User: Which surface of the target does this nanobody cover? The target is a HAD family phosphatase from Robertkochia.

Target: MGKDRFLIFDMDGVLINSEPFHKEVLEAVFRSQGLPMTGAYYNSLVGMSNRAIWEKAVKDHGLKQSTDNLMNYHMEVFFEMLESRTIPQPEGMPEFLERVRNSDIRCSLASSSPVKLINEFVRRLQIDSLLDHKVSGEDLPRSKPFPDIFLRVSALYGADPADFWVIEDSAHGVKAALAAGMQCIGYRNPDSGNQDLSAAHIEIDHFDELNEKLLRKLWS

Starting nanobody: QVQLVESGGGLVRPGGSLRLSCAASGSIDGIIFEGWYRQAPGKQRELVARIWVTGNTKYADSVKGRFTISRDNAKNAVYLQMNSLKPEDTAVYYCNALTSNGDIKDYWGQGTQVTVSS

Folding the sequences together gives this model.
């Protein structure tokens, strides 16, 4: 059976090292609402959709505001702060993207972030032409660790989940990929907190570890 | 230098079972995955089963539900339990390990013959 080789990128903490900026924005929004934010609380949110984050915060803190209003304000603050910010890529990611671009690997992006944010980061990274599909978790009924976002990608291709590899930096994301029936590479991003990636098929500290020799072996 | 050595092959009747073993002659650092491939006469070598260092597994469709790959870390050994064997399983079975310790290294055994015949 001839097989396509499929790779799904998570965005935050994988394609772009945006987690410190996300944290900074969320802390600013929490301060504006008079709410505390611990490192442990923030780490429990990594990989969740914006809606899931605010649904949890409303419940955890007994907030009177609607989830939608908090989400809208959060995005307003996010883009306001982003105007003066340059956000780096994880080490080795630019070189990895070039290796993938020079291959026959079919790439997509799946992110818990809203469509507007996905489009902005894809524009900044100049990777739109690399991606067959960009899927936002914003409109999906369930966030990671449920498999919905990754199954949406495989459905768009009409392809068997078993032919997919996912790159993730979060415990929720690894669980979601496995629940989808996909293989997973767990990237240990220092800025993503202490994420349990042990269920992933491969764990890496640097994208140079995903060299051409290893990539040829992943779909064999 | 480290070598992979397969054992447990042989002649078995259809419906029978065999257990293949693979042991390394020395220490292997940086294992990414280990696995079993097979090659029937006139055919290309194909993946049978793979086990990642994290414990995740993958099987060829033709062997799912019949074969089980496992690893014994204390013995540094990898096993392939082959149940409900069919004549189509007749092949030379090769143990394989992929490692990374600065460099990617691909280790192969010399192979063990499995013959399923009445």
């Amino acid at each position: 059976m001839g097989k396509d080789r499929f790779l799904i990128f998570d965005m935050d903490g994988v394609l772009i090292n945006s987690e410190p900026f996300h944290k900074e924005v969320l802390e600013a929004v929490f301060r504006s609402q008079g709410l505390p934010m611990t490192g442990a609380y923030y780490n429990s949110l990594v990989g969740m959709s914006n809606r899931a984050i605010w649904e949890k915060a409303v419940k955890d803190h007994g907030l009177k505001q609607s989830t939608d209003n908090l989400m809208n304000y959060h995005m307003e603050v996010f883009f306001e702060m982003l105007e003066s910010r340059t956000i780096p890529q994880p080490e080795g990611m630019p070189e990895f993207l070039e290796r993938v671009r020079n291959s026959d690997i079919r790439c997509s992006l799946a992110s818990s972030s809203p469509v507007k944010l996905i489009n902005e980061f894809v524009r900044r990274l100049q990777i739109d032409s690399l991606l067959d599909h960009k899927v936002s978790g914003e409109d999906l009924p369930r966030s990671k660790p449920f498999p919905d976002i990754f199954l949406r990608v495989s459905a768009l291709y009409g392809a068997d989940p078993a032919d997919f590899w996912v790159i993730e930096d979060s415990a929720h994301g690894v669980k979601a990929a496995l629940a989808a029936g996909m293989q997973c590479i767990g990237y240990r991003n220092p800025d993503s907190g202490n994420q349990d990636l042990s269920a992933a098929h491969i764990e890496i500290d640097h994208f140079d570890e995903l060299n051409e020799k290893l990539l040829r072996k992943l779909w064999s | 230098q480290v070598q992979l050595v397969e054992s447990g092959g042989g002649l078995v009747r259809p419906g029978g079972s065999l257990r293949l073993s693979c042991a390394a002659s020395g220490s292997i650092d940086g294992i990414i995955f280990e696995g079993w491939y097979r090659q029937a006469p006139g055919k290309q070598r194909e993946l049978v089963a793979r086990i990642w260092v994290t414990g995740n597994t993958k099987y060829a469709d033709s062997v799912k539900g019949r074969f089980t790959i496992s690893r014994d870390n204390a013995k540094n050994a990898v096993y392939l339990q082959m149940n409900s064997l069919k004549p189509e399983d007749t092949a030379v079975y090769y143990c394989n390990a992929l490692t990374s310790n600065g460099d990617i290294k691909d280790y192969w055994g010399q192979g063990t013959q499995v013959t399923v015949s009445s």

Model: It covers the C-terminal region: a loop through Ala199, Ala200 and His201, strand residues Trp165 and Ile202, and a helix bearing Lys213 and Lys217. Numbering is sequential, not by an antibody scheme. All structures and binding changes here are computed, with no measurement to confirm them. Edits are made to the nanobody, always on the best design so far, called the template.

User: In CDR2, Trp52 rests against target Trp165, His201 and Ile202, while Asn56 touches His201 and hydrogen-bonds to the Ala199 and Ala200 backbone. Does Trp52Leu/Asn56Val impair predicted binding?

Model: Yes, severely, and no reliable pose emerges. Leucine offers less surface and valine has no side-chain hydrogen bonds, so either could be responsible.

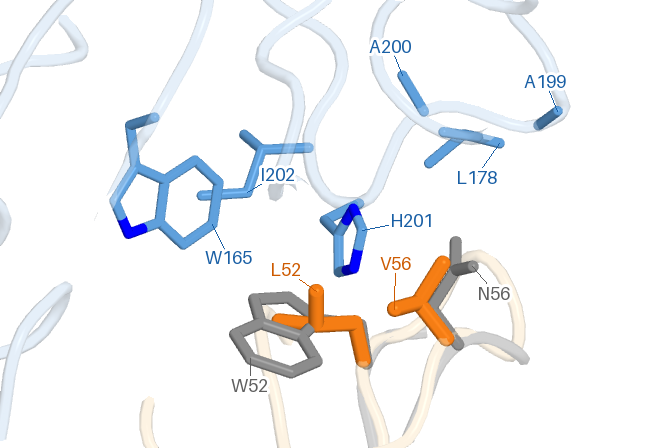
Trp52Leu/Asn56Val overlaid on the earlier pose near target Trp165 and Ala199 to Ile202, with old side chains gray, new ones orange and target residues blue. The close-ups each come from a single predicted structure, whose polar contacts are dashed; the text goes by what most predictions agree on, which may be fewer bonds.

User: Trp52Met/Lys105Arg replaces that tryptophan and a CDR3 lysine with no lasting target contact. Does predicted binding go down?

Model: Yes, a long way, leaving the placement uncertain. Flexible methionine may be a poor substitute for a flat ring.

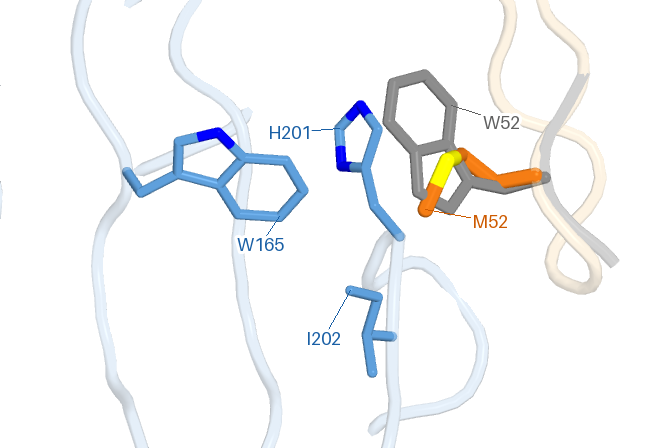
Trp52Met overlaid on the earlier pose, beside target Trp165, His201 and Ile202.

User: Trp52Gly/Ile104Gln also alters CDR3's Ile104, which leans on target Lys213 and bonds to it through its own backbone. Is the modelled association less stable?

Model: Yes, much less, with no dependable pose. Both edits remove hydrophobic surface, probably weakening two patches at once.

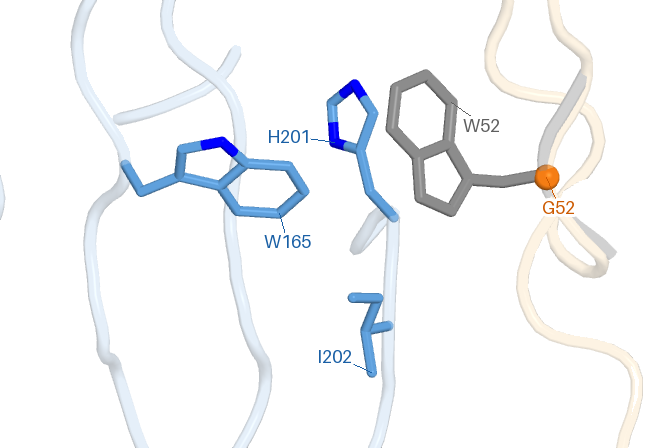
Trp52Gly overlaid on the earlier pose, beside target Trp165, His201 and Ile202.

User: In CDR3, Leu98 lies against target Lys217 and Asp106 forms a salt bridge with it. Is Leu98Arg/Asp106Glu predicted to improve on the template?

Model: No, it is a large step backward, without a trustworthy pose. Arginine may repel the lysine, and the longer glutamate may misplace its charge.

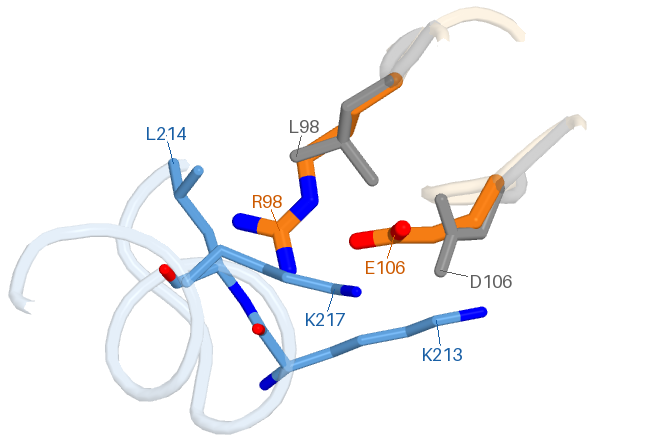
Leu98Arg/Asp106Glu overlaid on the earlier pose, near target Lys213, Leu214 and Lys217.

User: CDR2's Thr54 touches target Ala200 and bonds to the Ala200 and His201 backbone. With Leu98 on Lys217 and Ile104 on Lys213, does Thr54Asn/Leu98Asp/Ile104Tyr impair predicted binding?

Model: No, it improves binding and becomes the template. Asn54 bonds to the Ala199 and Ala200 backbone, though the nanobody's Asn56 loses its Ala199 bond. Asp98 forms a salt bridge with Lys217. Tyr104 spreads over Asn211, Lys213 and Leu214 and hydrogen-bonds to Lys217. The nanobody's Ile32 and Phe33 also reach Leu214. Matched charge and broader packing plausibly help, but no edit can be credited alone.

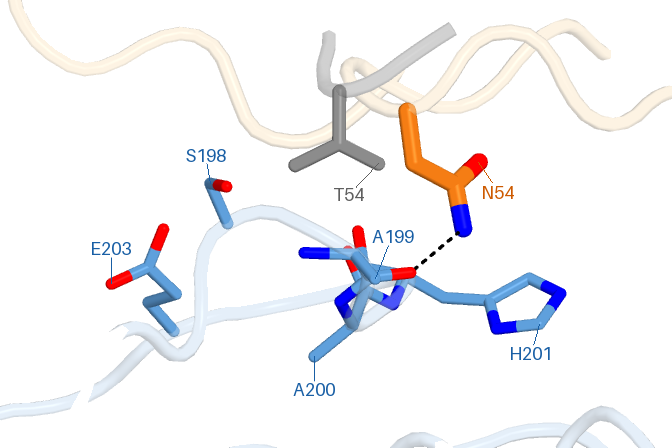
Thr54Asn beside target Ala199, Ala200 and His201.

User: Asn54 holds that loop, CDR3's Gly102 grazes target Glu209, and Asp106 now pairs with Lys213 and Lys217. Does predicted binding go down with Asn54Gln/Gly102Asn/Asp106Lys?

Model: Yes, steeply, and the pose is unresolved. A positive charge facing two lysines is one suspect; glutamine may also overshoot the loop.

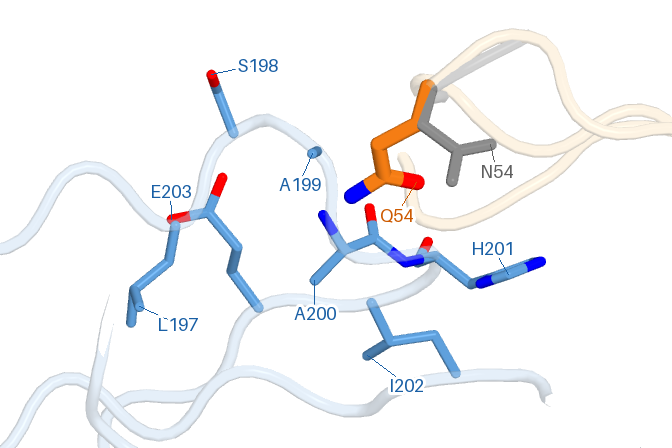
Asn54Gln overlaid on the earlier pose, beside target Ala199 to His201.

User: Trp52 now touches target Trp165 and His201, CDR3's Thr99 has no persistent partner, and Asp106 bridges the lysines. Does Trp52Leu/Thr99Ser/Asp106Glu destabilize the modelled association?

Model: Yes, greatly, with no convincing placement. Both Leu52 and Glu106 recur from earlier losing designs, so the cause stays ambiguous.

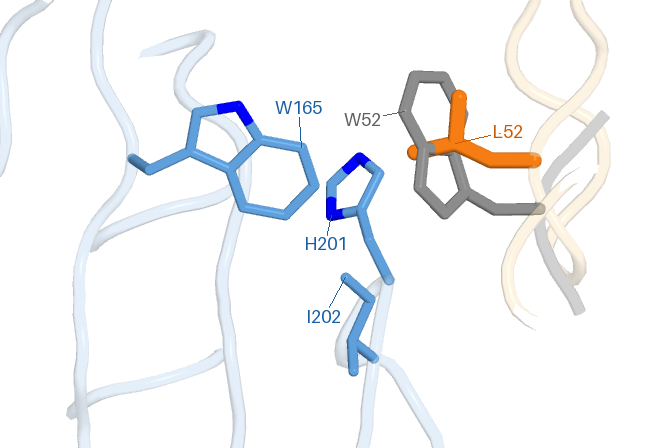
Trp52Leu beside target Trp165, His201 and Ile202.

User: CDR1's Phe33 sits on target Leu214 and Lys217, and Asn54 on the loop. Is Phe33Met/Asn54Tyr a predicted improvement?

Model: No, it falls far behind and has no reliable pose. Tyrosine may be too bulky to reproduce asparagine's bonds to the backbone.

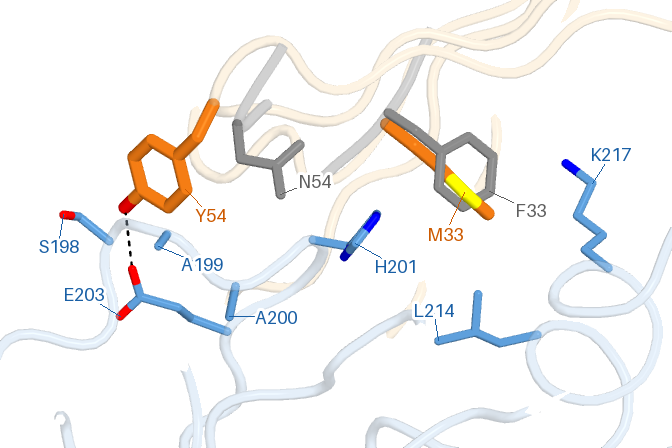
Phe33Met/Asn54Tyr near target Ala199 to His201, Leu214 and Lys217.

User: Asn54Val/Gly102Lys/Asp106Tyr revisits the positions facing the target's loop, Glu209 and lysine pair. Does it impair predicted binding?

Model: Yes, badly, and the pose is uncertain. Valine gives up side-chain hydrogen bonds and tyrosine gives up salt bridges, either of which could explain it.

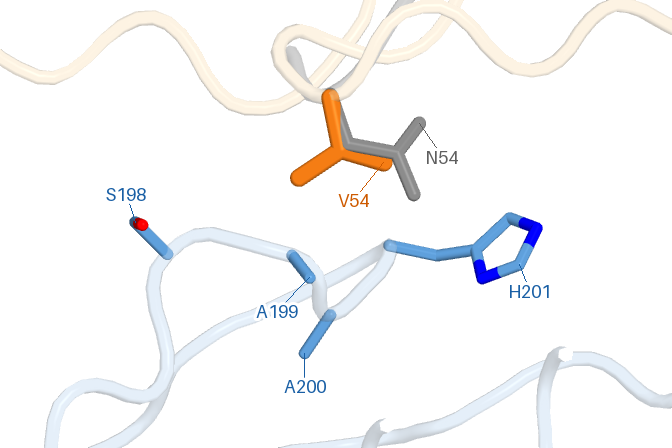
Asn54Val overlaid on the earlier pose, beside target Ser198 to His201.

User: CDR3's Ser100 hydrogen-bonds to target Glu209, and Trp52 covers Trp165 and His201. Does predicted binding go down with Trp52Tyr/Ser100Arg?

Model: Yes, sharply, with no dependable placement. Tyrosine keeps an aromatic ring, so the jump in size from serine to arginine may matter more.

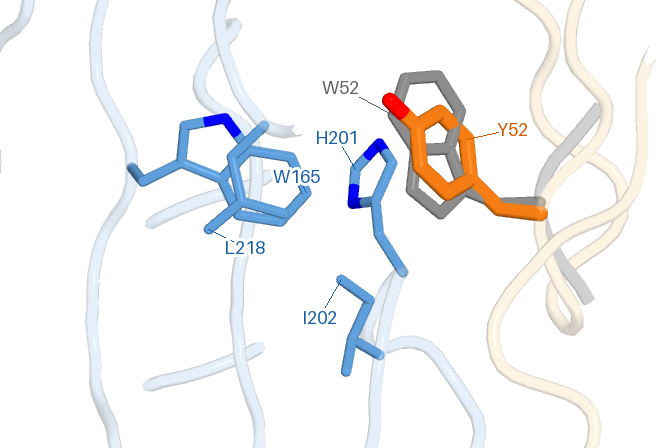
Trp52Tyr beside target Trp165, His201 and Ile202.

User: CDR1's Ile32 contacts target Ile202 and Leu214, while Asn54 bonds to the loop. Is the modelled association less stable with Ile32Val/Asn54Tyr?

Model: Yes, far less, and no pose is trustworthy. A second loss with Tyr54 suggests a poor fit, although the shorter valine could also loosen packing.

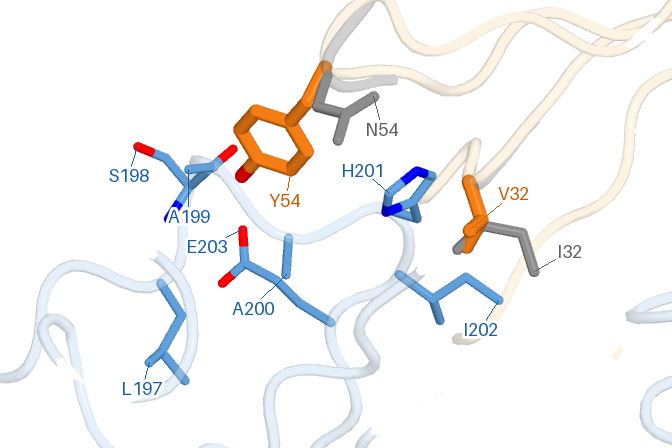
Ile32Val/Asn54Tyr overlaid on the earlier pose, near target Ala199 to Ile202.

User: CDR1's Gly30 has no stable contact, and Asn56 hydrogen-bonds to target His201. Is Gly30Arg/Asn56Asp a predicted improvement?

Model: Yes, and it becomes the template. Arg30 gains a salt bridge with target Asp205, despite lying near the positive Arg188. Asp56 keeps the His201 bond and also presses against that residue, while the nanobody's Asn54 loses its Ala200 bond. The new charge pair may be the gain, but the two edits are not separated.

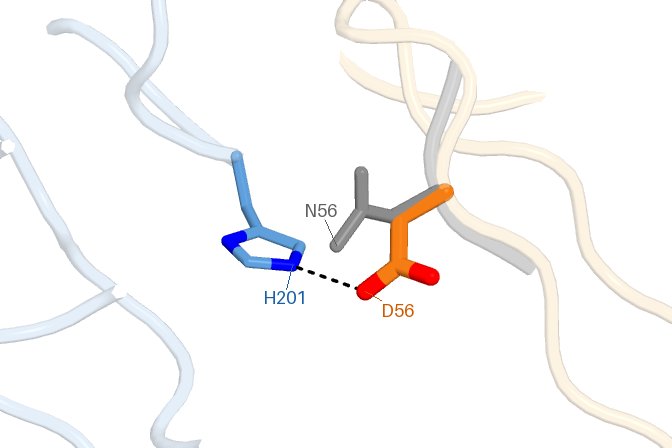
Asn56Asp beside target His201.

User: Arg30 pairs with target Asp205, Ser100 bonds to Glu209, and Tyr104 covers the helix around Lys213. Does Arg30Ile/Ser100Gly/Tyr104Ala impair predicted binding?

Model: Yes, heavily, leaving no credible pose. Removing a charge, a hydroxyl and a ring together probably costs too many contacts.

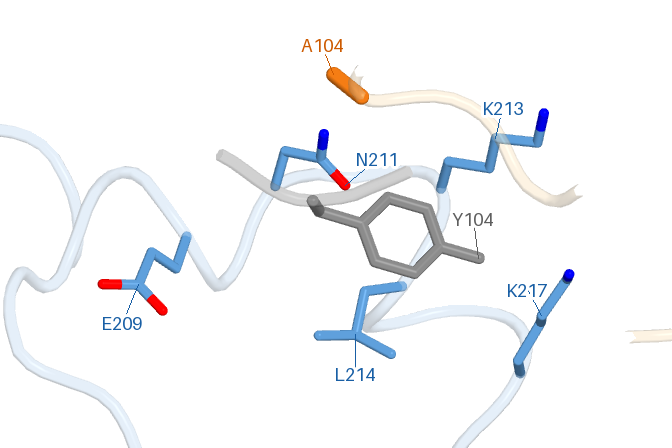
Tyr104Ala overlaid on the earlier pose, near target Asn211, Lys213, Leu214 and Lys217.

User: With Ile32 on target Ile202 and Leu214, and Ser100 on Glu209, does predicted binding go down with Ile32Pro/Ser100Arg?

Model: Yes, by a wide margin, even though Arg100 forms salt bridges with Asp205 and Glu209. It also approaches Arg188, Pro32 loses Leu214, and the nanobody's Tyr104 lets go of Asn211, Lys213 and Lys217. The new bridges apparently cannot repay a weakened hold on the helix.

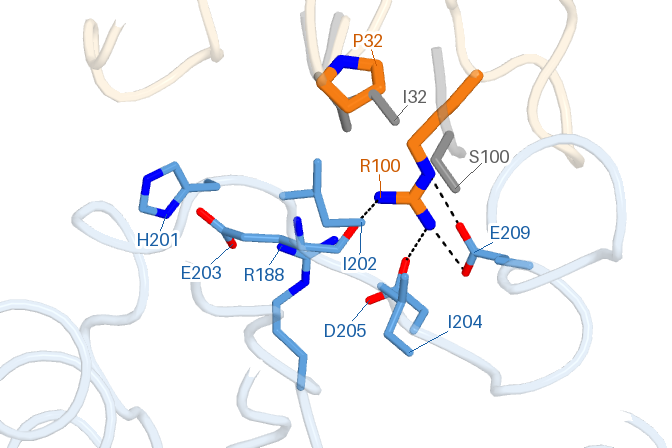
Ile32Pro/Ser100Arg near target Arg188, Ile202, Asp205 and Glu209.

User: Phe33 lies on target Leu214 and Lys217, and Trp52 on Trp165, His201 and Ile202. Does Phe33Met/Trp52Tyr destabilize the modelled association?

Model: No, it becomes more stable, making this the template. Met33 keeps both partners and adds Ile202 and Leu218, while Tyr52 keeps all three. The nanobody's Arg30 gains Glu209 and the Glu203 backbone, though its Tyr104 loses the Lys217 bond. Flexible methionine may fit better between strand and helix. Both edits appeared earlier in losing designs, so their companions or the older template may have been the problem.

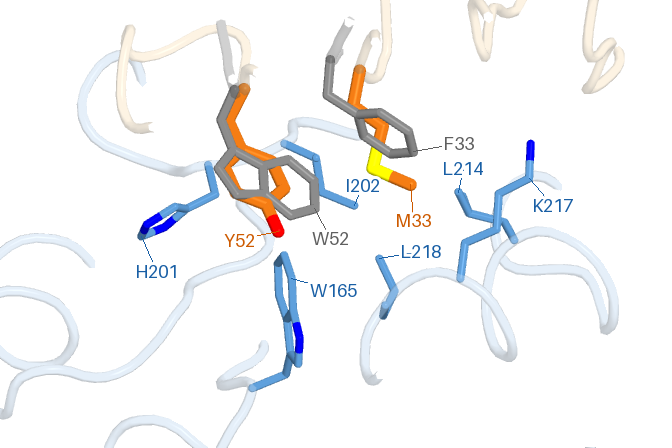
Phe33Met/Trp52Tyr among target Trp165, His201, Ile202, Leu214, Lys217 and Leu218.

User: Arg30 now pairs with target Asp205 and Glu209, and Tyr52 covers the Trp165 patch. Is Arg30Asp/Tyr52Asp a predicted improvement?

Model: No, it is a major setback, with the pose unresolved. One aspartate would face acids and the other a largely nonpolar patch, both likely unfavorable.

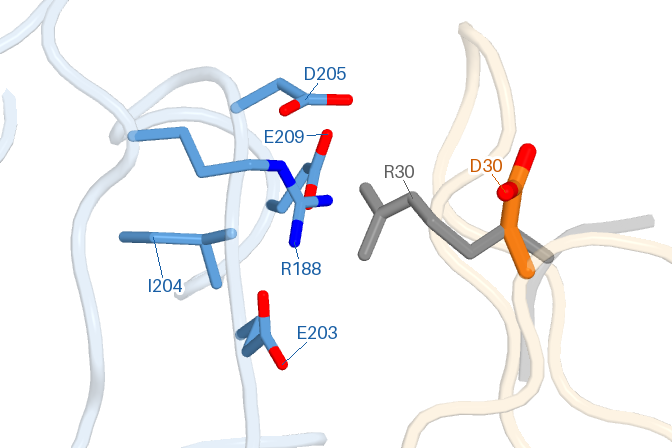
Arg30Asp overlaid on the earlier pose, near target Arg188, Asp205 and Glu209.

User: Arg50, in CDR2, bonds to target Ser220 and the Lys217 backbone. Tyr52 covers the Trp165 patch, and Tyr104 spans Glu209, Asn211, Lys213 and Leu214. Does Arg50Ser/Tyr52Met/Tyr104Pro impair predicted binding?

Model: Yes, strongly. Ser50 holds no lasting contact, Met52 loses Ile202, and Pro104 keeps only Glu209. The nanobody's Met33 also loses Ile202, Leu214 and Leu218, suggesting that the hydrophobic center depends on its neighbors.

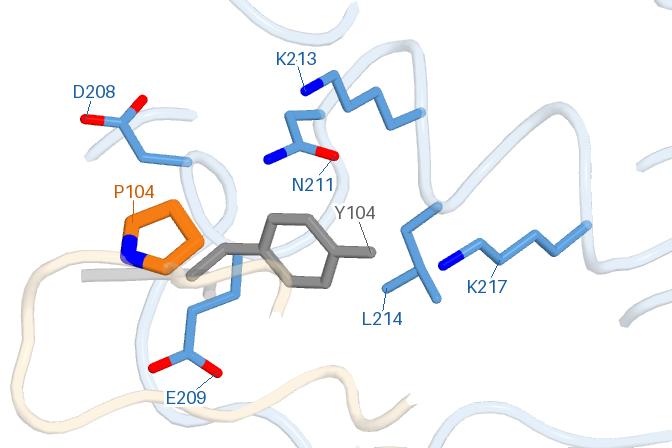
Tyr104Pro near target Glu209, Asn211, Lys213 and Leu214.

User: Arg30 faces the target's acids, and Met33 nestles among Ile202, Leu214, Lys217 and Leu218. Does predicted binding go down with Arg30Tyr/Met33Gln?

Model: Yes, a great deal, with no reliable placement. Tyrosine cannot form salt bridges, and polar glutamine probably suits those nonpolar neighbors poorly.

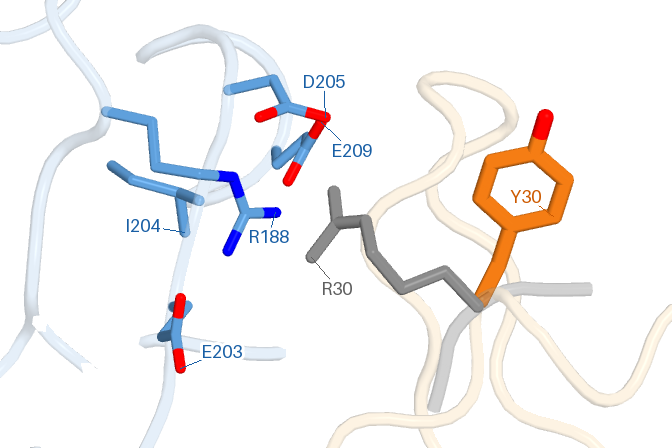
Arg30Tyr overlaid on the earlier pose, near target Arg188, Asp205 and Glu209.

User: Which design is best overall?

Model: The one carrying Gly30Arg/Phe33Met/Trp52Tyr/Thr54Asn/Asn56Asp/Leu98Asp/Ile104Tyr. It is predicted to bind far better than the start, with a confidently modelled interface.

Final nanobody: QVQLVESGGGLVRPGGSLRLSCAASGSIDRIIMEGWYRQAPGKQRELVARIYVNGDTKYADSVKGRFTISRDNAKNAVYLQMNSLKPEDTAVYYCNADTSNGDYKDYWGQGTQVTVSS

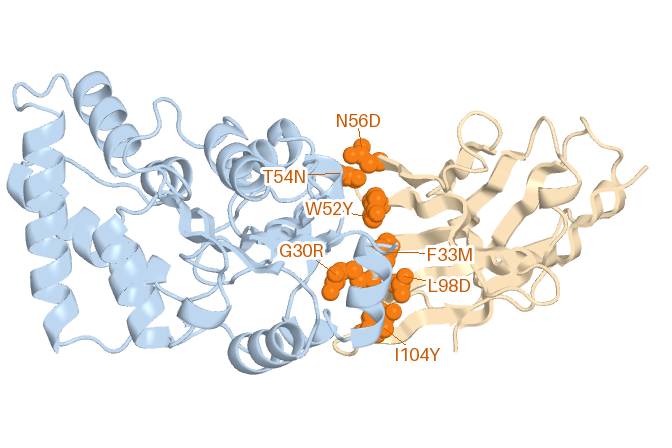
The final complex, target pale blue and nanobody pale orange, with side chains that differ from the start as orange spheres.

User: What does this target want from a binder?

Model: The predictions favor a hydrophobic center: nanobody Ile32 and Met33 against target Ile202 and Leu214, an aromatic ring at 52 over Trp165 and His201, and Tyr104 along the helix. Around it they favor matched charges, with Asp98 and Asp106 facing the target's lysines and Arg30 facing Asp205 and Glu209. Compact polar side chains at 54, 56 and 100 supply hydrogen bonds, and Arg50 holds the target's C-terminus.

They disfavor nonaromatic residues at 52, larger or nonpolar ones at 54, arginine at 100, small replacements for Tyr104, and charges that match their neighbors on the target in sign, such as Arg98, Lys106 or Asp30. Every design combines edits, so each preference remains an inference.